# Side-chain edits in a nanobody designed against a Flavobacterium DUF4833 protein

## The starting design

The starting design was a nanobody (VHH) of 113 residues, modelled against a DUF4833 domain-containing protein from Flavobacterium. All structures and binding effects described here were computed, not measured.

Target sequence: MAQKDCNAYRNGKFKLVDAASKTTYLIERKGKLQTESIVGTSDKLDFIVNWIDDCTYSLTPTPKTQEFLKSDLVVYTKIIGINAKELVLVTYIKDVPNSEIEMKVQIID

Starting nanobody: QVQLQESGGGLVQAGGSLRLSCAASGNIFLLAYMGWYRQAPGKEREFVAAIDMRGNTDYADSVKGRFTISRDNAKNTVYLQMNSLKPEDTAVYYCASGDGSYWGQGTQVTVSS

In silico complex, binder last:
Amino acid sequence: MAQKDCNAYRNGKFKLVDAASKTTYLIERKGKLQTESIVGTSDKLDFIVNWIDDCTYSLTPTPKTQEFLKSDLVVYTKIIGINAKELVLVTYIKDVPNSEIEMKVQIID
Amino acid sequence: QVQLQESGGGLVQAGGSLRLSCAASGNIFLLAYMGWYRQAPGKEREFVAAIDMRGNTDYADSVKGRFTISRDNAKNTVYLQMNSLKPEDTAVYYCASGDGSYWGQGTQVTVSS
Repeated sequence: MAQKDCNAYRNGKFKLVDAASKTTYLIERKGKLQTESIVGTSDKLDFIVNWIDDCTYSLTPTPKTQEFLKSDLVVYTKIIGINAKELVLVTYIKDVPNSEIEMKVQIID
Repeated sequence: QVQLQESGGGLVQAGGSLRLSCAASGNIFLLAYMGWYRQAPGKEREFVAAIDMRGNTDYADSVKGRFTISRDNAKNTVYLQMNSLKPEDTAVYYCASGDGSYWGQGTQVTVSS
């Protein structure tokens, strides 16, 4: 595990391959906006990014994304690992036990 | 895209019980609000029950008091406990996520009189 310098990744482009669903997600974080898209579809989810500490941010769905998801739940993400090729993330929902999910995203720009 | 796999359907006598399961995988946001719909032959698909990640539930009036939705967030699995089943509950039951844009293949529930 490289020492965490999370500030370098406040902006960027990332790829998540979910092997179980055989789905590739493209993630772009730029300023206070994160856009997630599913390769091969027109689905696009927009989130408002709020950084809570150097390595932790929340994602709040925009009103349009809330309608699509039927949810206004805010997801918190903590960067727990960084190397040249990927970020290791933990996502969770505040005050919901057993909501933590660890994932790895490839850094693509 | 979300993968949703229903199981637990079958044939049961009126007054009996069945427990449906929906194993889900995919983007956490798409799985934040999940539920069950059903469709009987010749009828429109109708809402049955839904649950969010905080455990807030919603039910169609026709199933309140008889059906209970629950979820296990660690397994991304949603359950529908169906008690006091009636022949009118006969339908294909579909697990769904979000606004209903993603759903599984369905599981048949048949309640004999």

Residues are numbered sequentially along each chain, not by an antibody scheme. The nanobody's CDR1 lay across a largely hydrophobic surface, with Ile28 and Phe29 against target residues including Phe47, Leu59, Val75 and Ile101. In CDR3, Asp99 made a backbone hydrogen bond with Phe68 in a short target helix. Met53 of CDR2 and several framework residues added further contacts.

Each round made one edit to the parent, meaning the best design up to that point.

## Round 1: M53S

M53S shortened the CDR2 methionine that rested on the target's Ile93. Taken alone, this variant was predicted to bind less tightly than the parent, which was kept. It could not be placed on the target with confidence. Serine probably lacked the reach and nonpolar surface to cover an isoleucine.

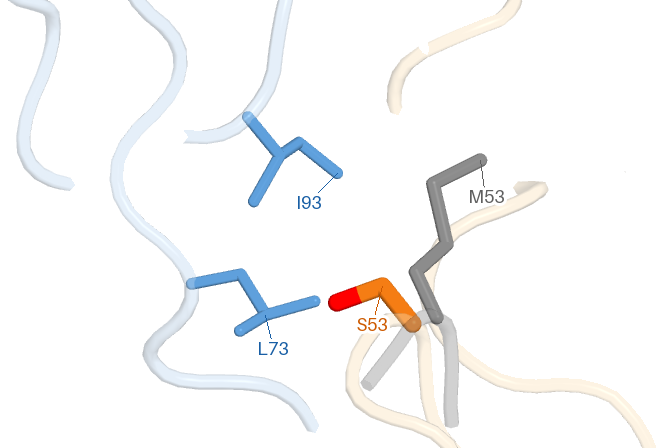
M53S overlaid on the parent's pose near target Leu73 and Ile93, with the old side chain gray, the new one orange and target residues blue. Here and below, any dashes link polar atoms that lie close in one sampled model; the text goes by what most predictions agree on, which may be fewer bonds.

## Round 2: I28D

I28D introduced a carboxylate in CDR1, where isoleucine had packed against the target's Val75 and Ile101. The edit compromised predicted affinity and was dropped. No reliable pose emerged, plausibly because a charged group gives up its water at great cost among aliphatic side chains.

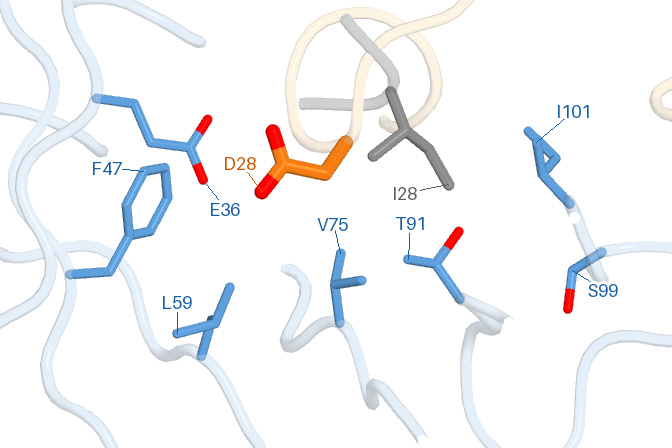
I28D overlaid on the parent's pose, with target residues including Val75, Thr91 and Ile101.

## Round 3: Y102Q

Tyr102 of CDR3 hydrogen-bonded to the target's Asp43 and leaned on its Phe68. Under Y102Q, modelled binding was worse, and the parent stood. The variant's placement was uncertain. Glutamine can still donate a hydrogen bond, so the missing aromatic ring was the likelier cause.

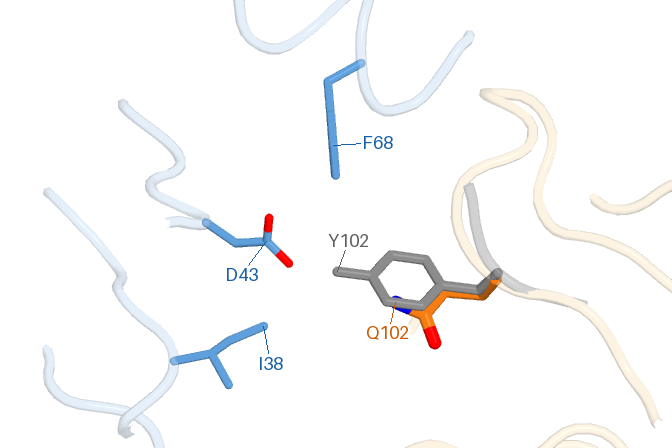
Y102Q overlaid on the parent's pose beside target Ile38, Asp43 and Phe68.

## Round 4: G98A

G98A added a methyl group to a CDR3 glycine that only grazed the target's Phe68, Leu69 and Lys70. It was computed to be unfavorable for binding and was discarded. The model gave no dependable complex. Such faint contacts explained little, although glycine may have allowed a backbone shape or close approach that a side chain hinders.

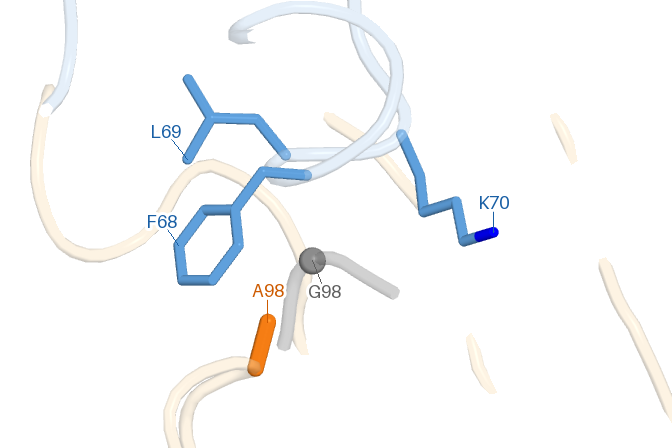
G98A beside target Phe68, Leu69 and Lys70.

## Round 5: F29V

F29V shrank the CDR1 side chain nestled among the target's Phe47, Leu59, Leu69 and Val75. In the predictions, it appeared to compromise binding, so phenylalanine stayed. No convincing pose was found. Valine is hydrophobic too, but was presumably too short to fill the space the ring had occupied.

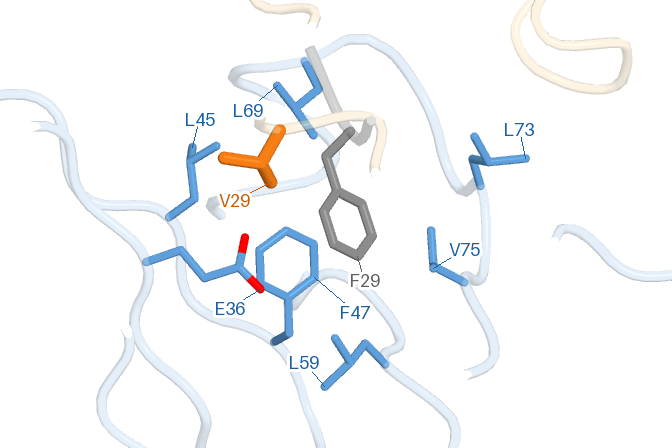
F29V among target residues including Phe47, Leu59, Leu69 and Val75.

## Round 6: A32L

A32L enlarged a CDR1 alanine whose only partner was the target's Leu73. It was a large gain for predicted binding, and the variant became the parent.

Leu32 kept that contact and also reached the target's Ser71, Val75 and Ile93, apparently covering nonpolar surface that alanine had left open. Elsewhere, the nanobody's Ile28 met target Thr91, its Phe29 met Glu36, and its Arg54 hydrogen-bonded to the backbone of Lys94, while its Leu30 left Leu69.

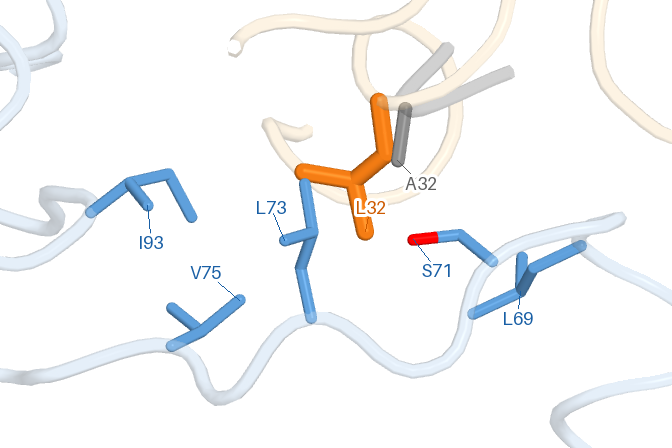
A32L with target Leu69, Ser71, Leu73, Val75 and Ile93.

## Round 7: Y33S

Y33S removed the ring of a CDR1 tyrosine that lay against the target's Lys70. The variant was expected to bind far less tightly than the parent and was set aside. Its position on the target was unresolved. Serine retained a hydroxyl, but probably could neither hold it as far out nor offer the lysine a broad surface.

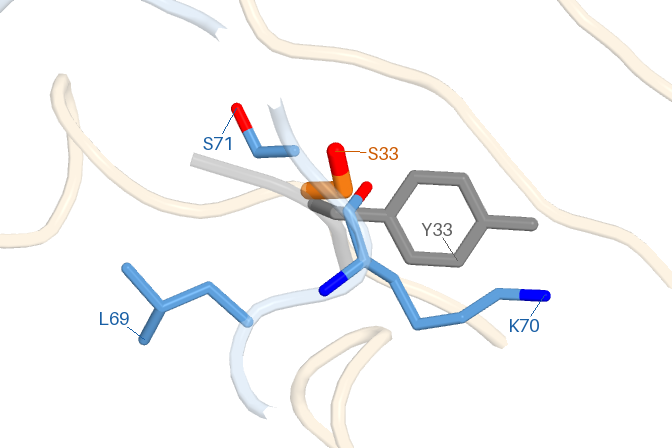
Y33S overlaid on the parent's pose next to target Leu69, Lys70 and Ser71.

## Round 8: Y33F

Y33F removed only the hydroxyl from the same tyrosine, leaving the ring that had faced target Lys70. This sharply compromised computed affinity, and tyrosine was retained. Again, no trustworthy pose resulted. Together with Y33S, this suggested that both ring and hydroxyl mattered, although the contacts did not reveal a role for the hydroxyl.

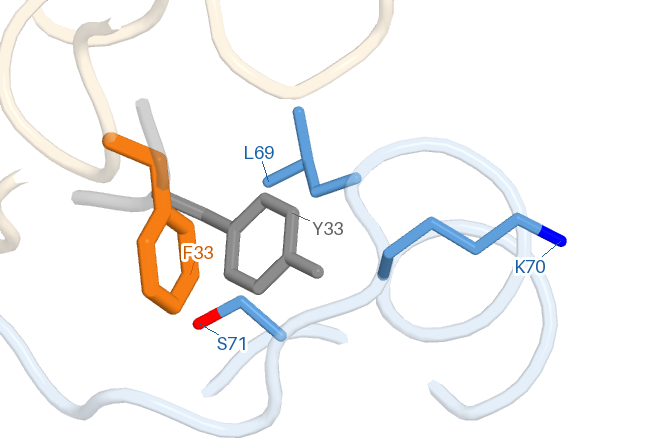
Y33F next to target Leu69, Lys70 and Ser71.

## Round 9: L32F

Leu32 of the nanobody sat among the target's Ser71, Leu73, Val75 and Ile93. Under L32F, predicted binding was much worse, so leucine remained. The variant could not be positioned reliably. A site that welcomed the step from alanine to leucine may have been unable to accommodate a wider, rigid ring.

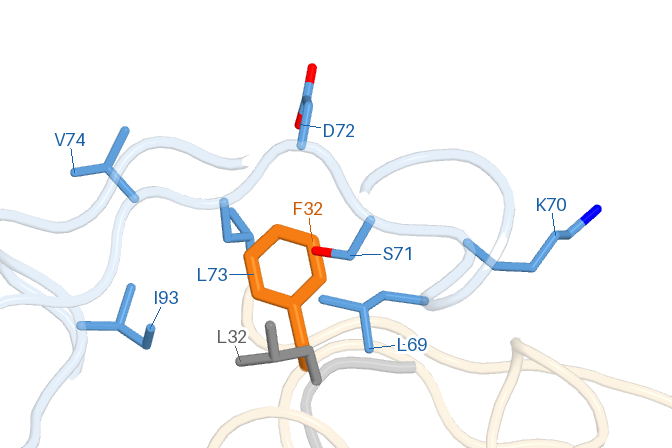
L32F overlaid on the parent's pose, with target residues including Ser71, Leu73 and Ile93.

## Round 10: G98E

G98E placed an acidic side chain on the CDR3 glycine that brushed target Phe68, Leu69 and Lys70. It was modelled as unfavorable for binding and was not kept.

Glu98 packed against Phe68, but the nanobody's Asp99 lost its backbone hydrogen bond to that residue and its Tyr102 lost contact with the ring. Its Phe29 also left target Glu36, while its Leu31 and Asp52 picked up target Ile101 and Leu73, respectively. Given the alanine result, a side chain here probably disturbed the seating of CDR3.

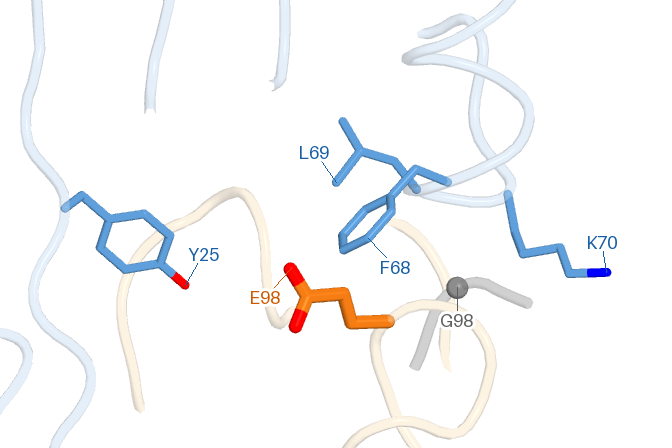
G98E with target Tyr25, Phe68, Leu69 and Lys70.

## Round 11: Y102W

Y102W enlarged the CDR3 aromatic residue that engaged the target's Asp43 and Phe68. The edit appeared to boost predicted binding and joined A32L in the parent.

Trp102 preserved both interactions and extended to target Ile38, Leu45 and Leu69. The indole likely suited this spot by combining a hydrogen-bond donor with a broader nonpolar face. The nanobody's Gln3 and Ser25 gained hydrogen bonds to target Tyr25 and Asp18, respectively, and its Met53 reached Leu73. Meanwhile its Leu32 left Val75, and its Arg54 released Leu73 and Lys94.

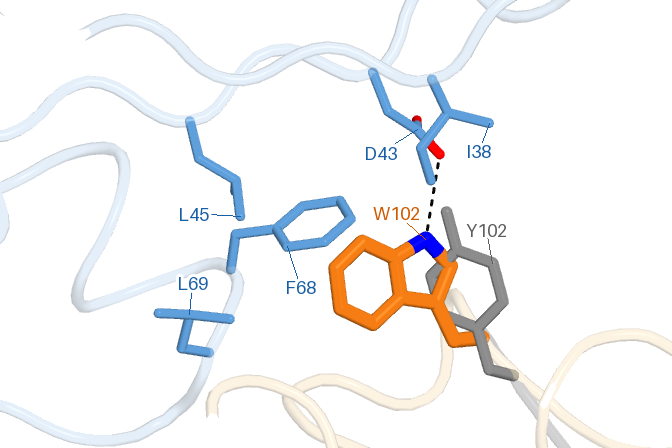
Y102W with target Ile38, Asp43, Leu45, Phe68 and Leu69.

## Round 12: N27R

N27R lengthened a CDR1 residue that, in this parent, rested only on the target's Tyr25. It was a gain for computed binding and was carried forward.

Arg27 formed a salt bridge with target Glu36 and packed along Leu16, Tyr25 and Met103, while the nanobody's Phe29 gained target Leu45. Arginine seemed to match this mixed surface, laying its long chain over nonpolar groups and presenting its charge to the acid.

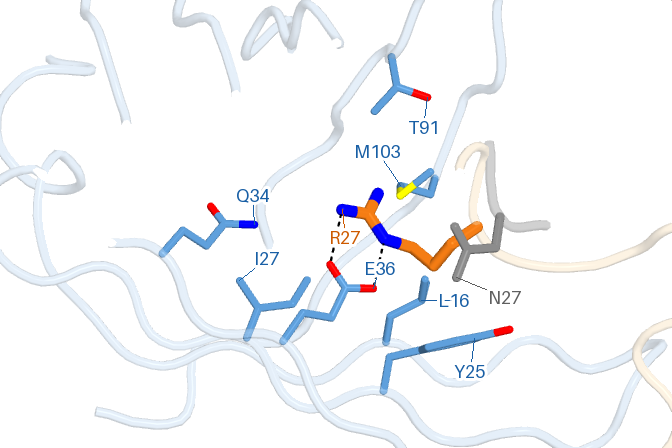
N27R with target residues including Leu16, Tyr25, Glu36 and Met103.

## Round 13: W102Y

W102Y restored tyrosine in CDR3, where tryptophan now touched target Ile38, Phe68 and Leu69 and hydrogen-bonded to Asp43. The variant was predicted to bind less tightly than the parent, so tryptophan stayed.

Tyr102 held only Asp43 and Phe68. The nanobody's Gln3 gained target Ser21, but its Arg27, Phe29 and Met53 lost packing against Glu36, Leu45 and Leu73, respectively. Since the Asp43 hydrogen bond survived, tryptophan's advantage probably lay in its wider coverage.

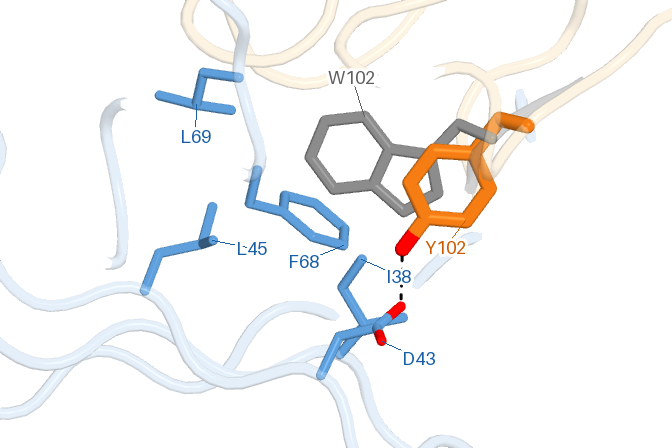
W102Y with target Ile38, Asp43, Leu45, Phe68 and Leu69.

## Round 14: R27F

R27F exchanged the CDR1 arginine, which paired with target Glu36 and lay along Leu16, Tyr25 and Met103, for an uncharged ring. The edit severely compromised modelled affinity and was rejected.

Phe27 kept the nonpolar partners and added the target's Ile27, but no longer engaged Glu36. The nanobody's Gln3 and Leu32 also gained target Ser21 and Leu73, respectively. Extra packing apparently could not replace the salt bridge.

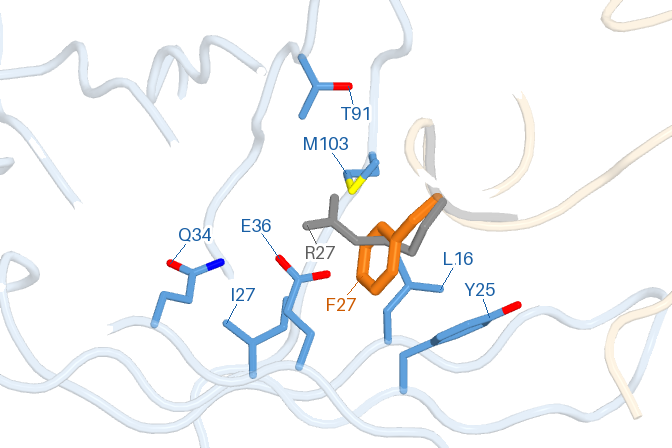
R27F with target residues including Leu16, Tyr25, Ile27, Glu36 and Met103.

## Round 15: I28F

Ile28 of the nanobody by now contacted target Val75, Thr91, Tyr92, Ile93 and Ile101. Under I28F, computed binding was far worse, and the parent was unchanged.

Phe28 touched the same residues, so its own contacts did not explain the result. However, the hydrogen bonds from the nanobody's Gln3 and Ser25 disappeared, as did the packing of its Arg27 on target Glu36. The bulkier ring may have displaced neighbouring parts of the interface.

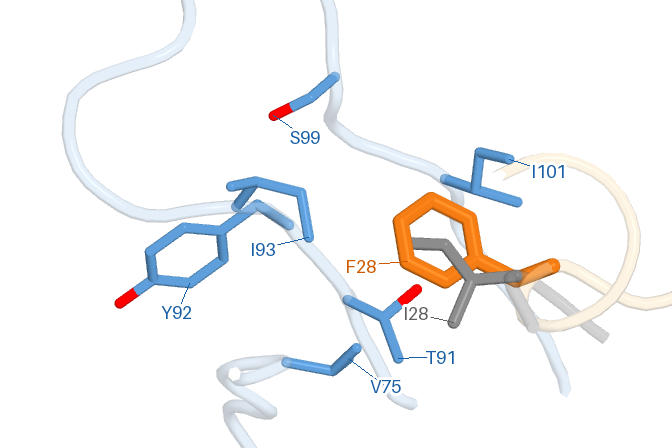
I28F with target residues including Val75, Thr91, Tyr92, Ile93 and Ile101.

## Round 16: L32Y

L32Y put a phenolic ring in CDR1, where leucine now rested on target Ser71 and Ile93. It was predicted to be strongly unfavorable for binding and was not adopted.

Tyr32 touched target Leu69, Ser71, Leu73 and Val75 but lost Ile93. The nanobody's Arg27 lost packing on target Leu16 and Glu36, and its Ile28 left Thr91. As with phenylalanine, the ring probably did not fit without shifting the loop.

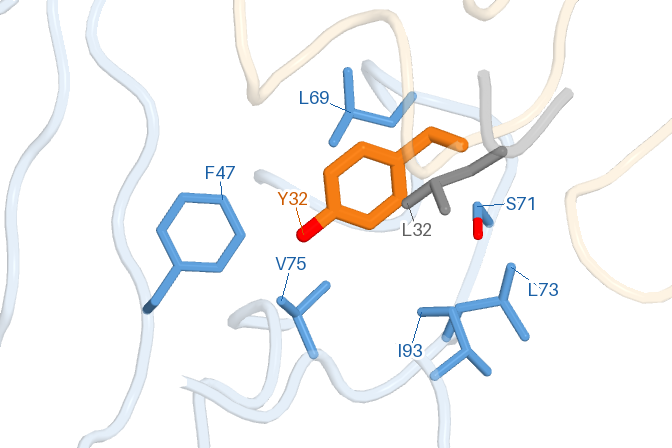
L32Y with target residues including Leu69, Ser71, Leu73, Val75 and Ile93.

## The final design

The best design combined A32L, Y102W and N27R. It had a confidently modelled interface and was predicted to bind far better than the starting nanobody.

Final nanobody: QVQLQESGGGLVQAGGSLRLSCAASGRIFLLLYMGWYRQAPGKEREFVAAIDMRGNTDYADSVKGRFTISRDNAKNTVYLQMNSLKPEDTAVYYCASGDGSWWGQGTQVTVSS

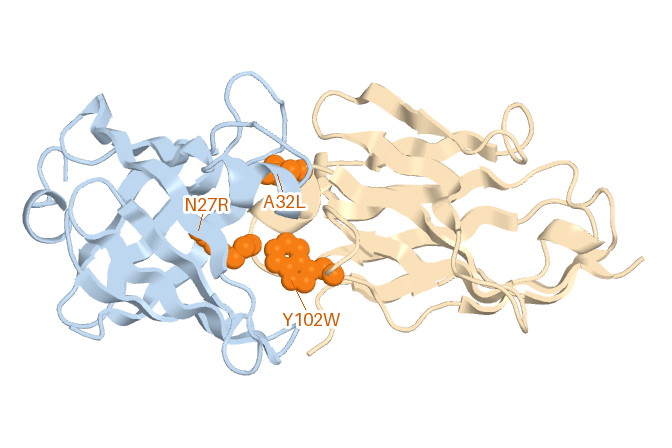
The final complex, with the target pale blue, the nanobody pale orange and the side chains that differ from the start as orange spheres.

## What the target wants from a binder

The predictions favored a hydrophobic CDR1 core of well-matched sizes: isoleucine at binder position 28 against target Val75 and Ile101, phenylalanine at 29 against Phe47 and Leu69, and leucine at 32 against Ser71 and Ile93. Around this core, they favored side chains that both pack and make a polar interaction, namely arginine at binder position 27 for target Glu36 and tryptophan at 102 for Asp43 and the Phe68 helix. They also favored keeping the nanobody's Tyr33 against target Lys70, its Met53 against Ile93, and its Gly98 beside the backbone hydrogen bond made by its Asp99.

The predictions disfavored aromatic rings at binder positions 27, 28 and 32, an acid at 28, smaller residues at 29, 33, 53 and 102, and either side chain tried at 98. Added bulk was favored only where it appeared to fit without unseating neighbouring interactions.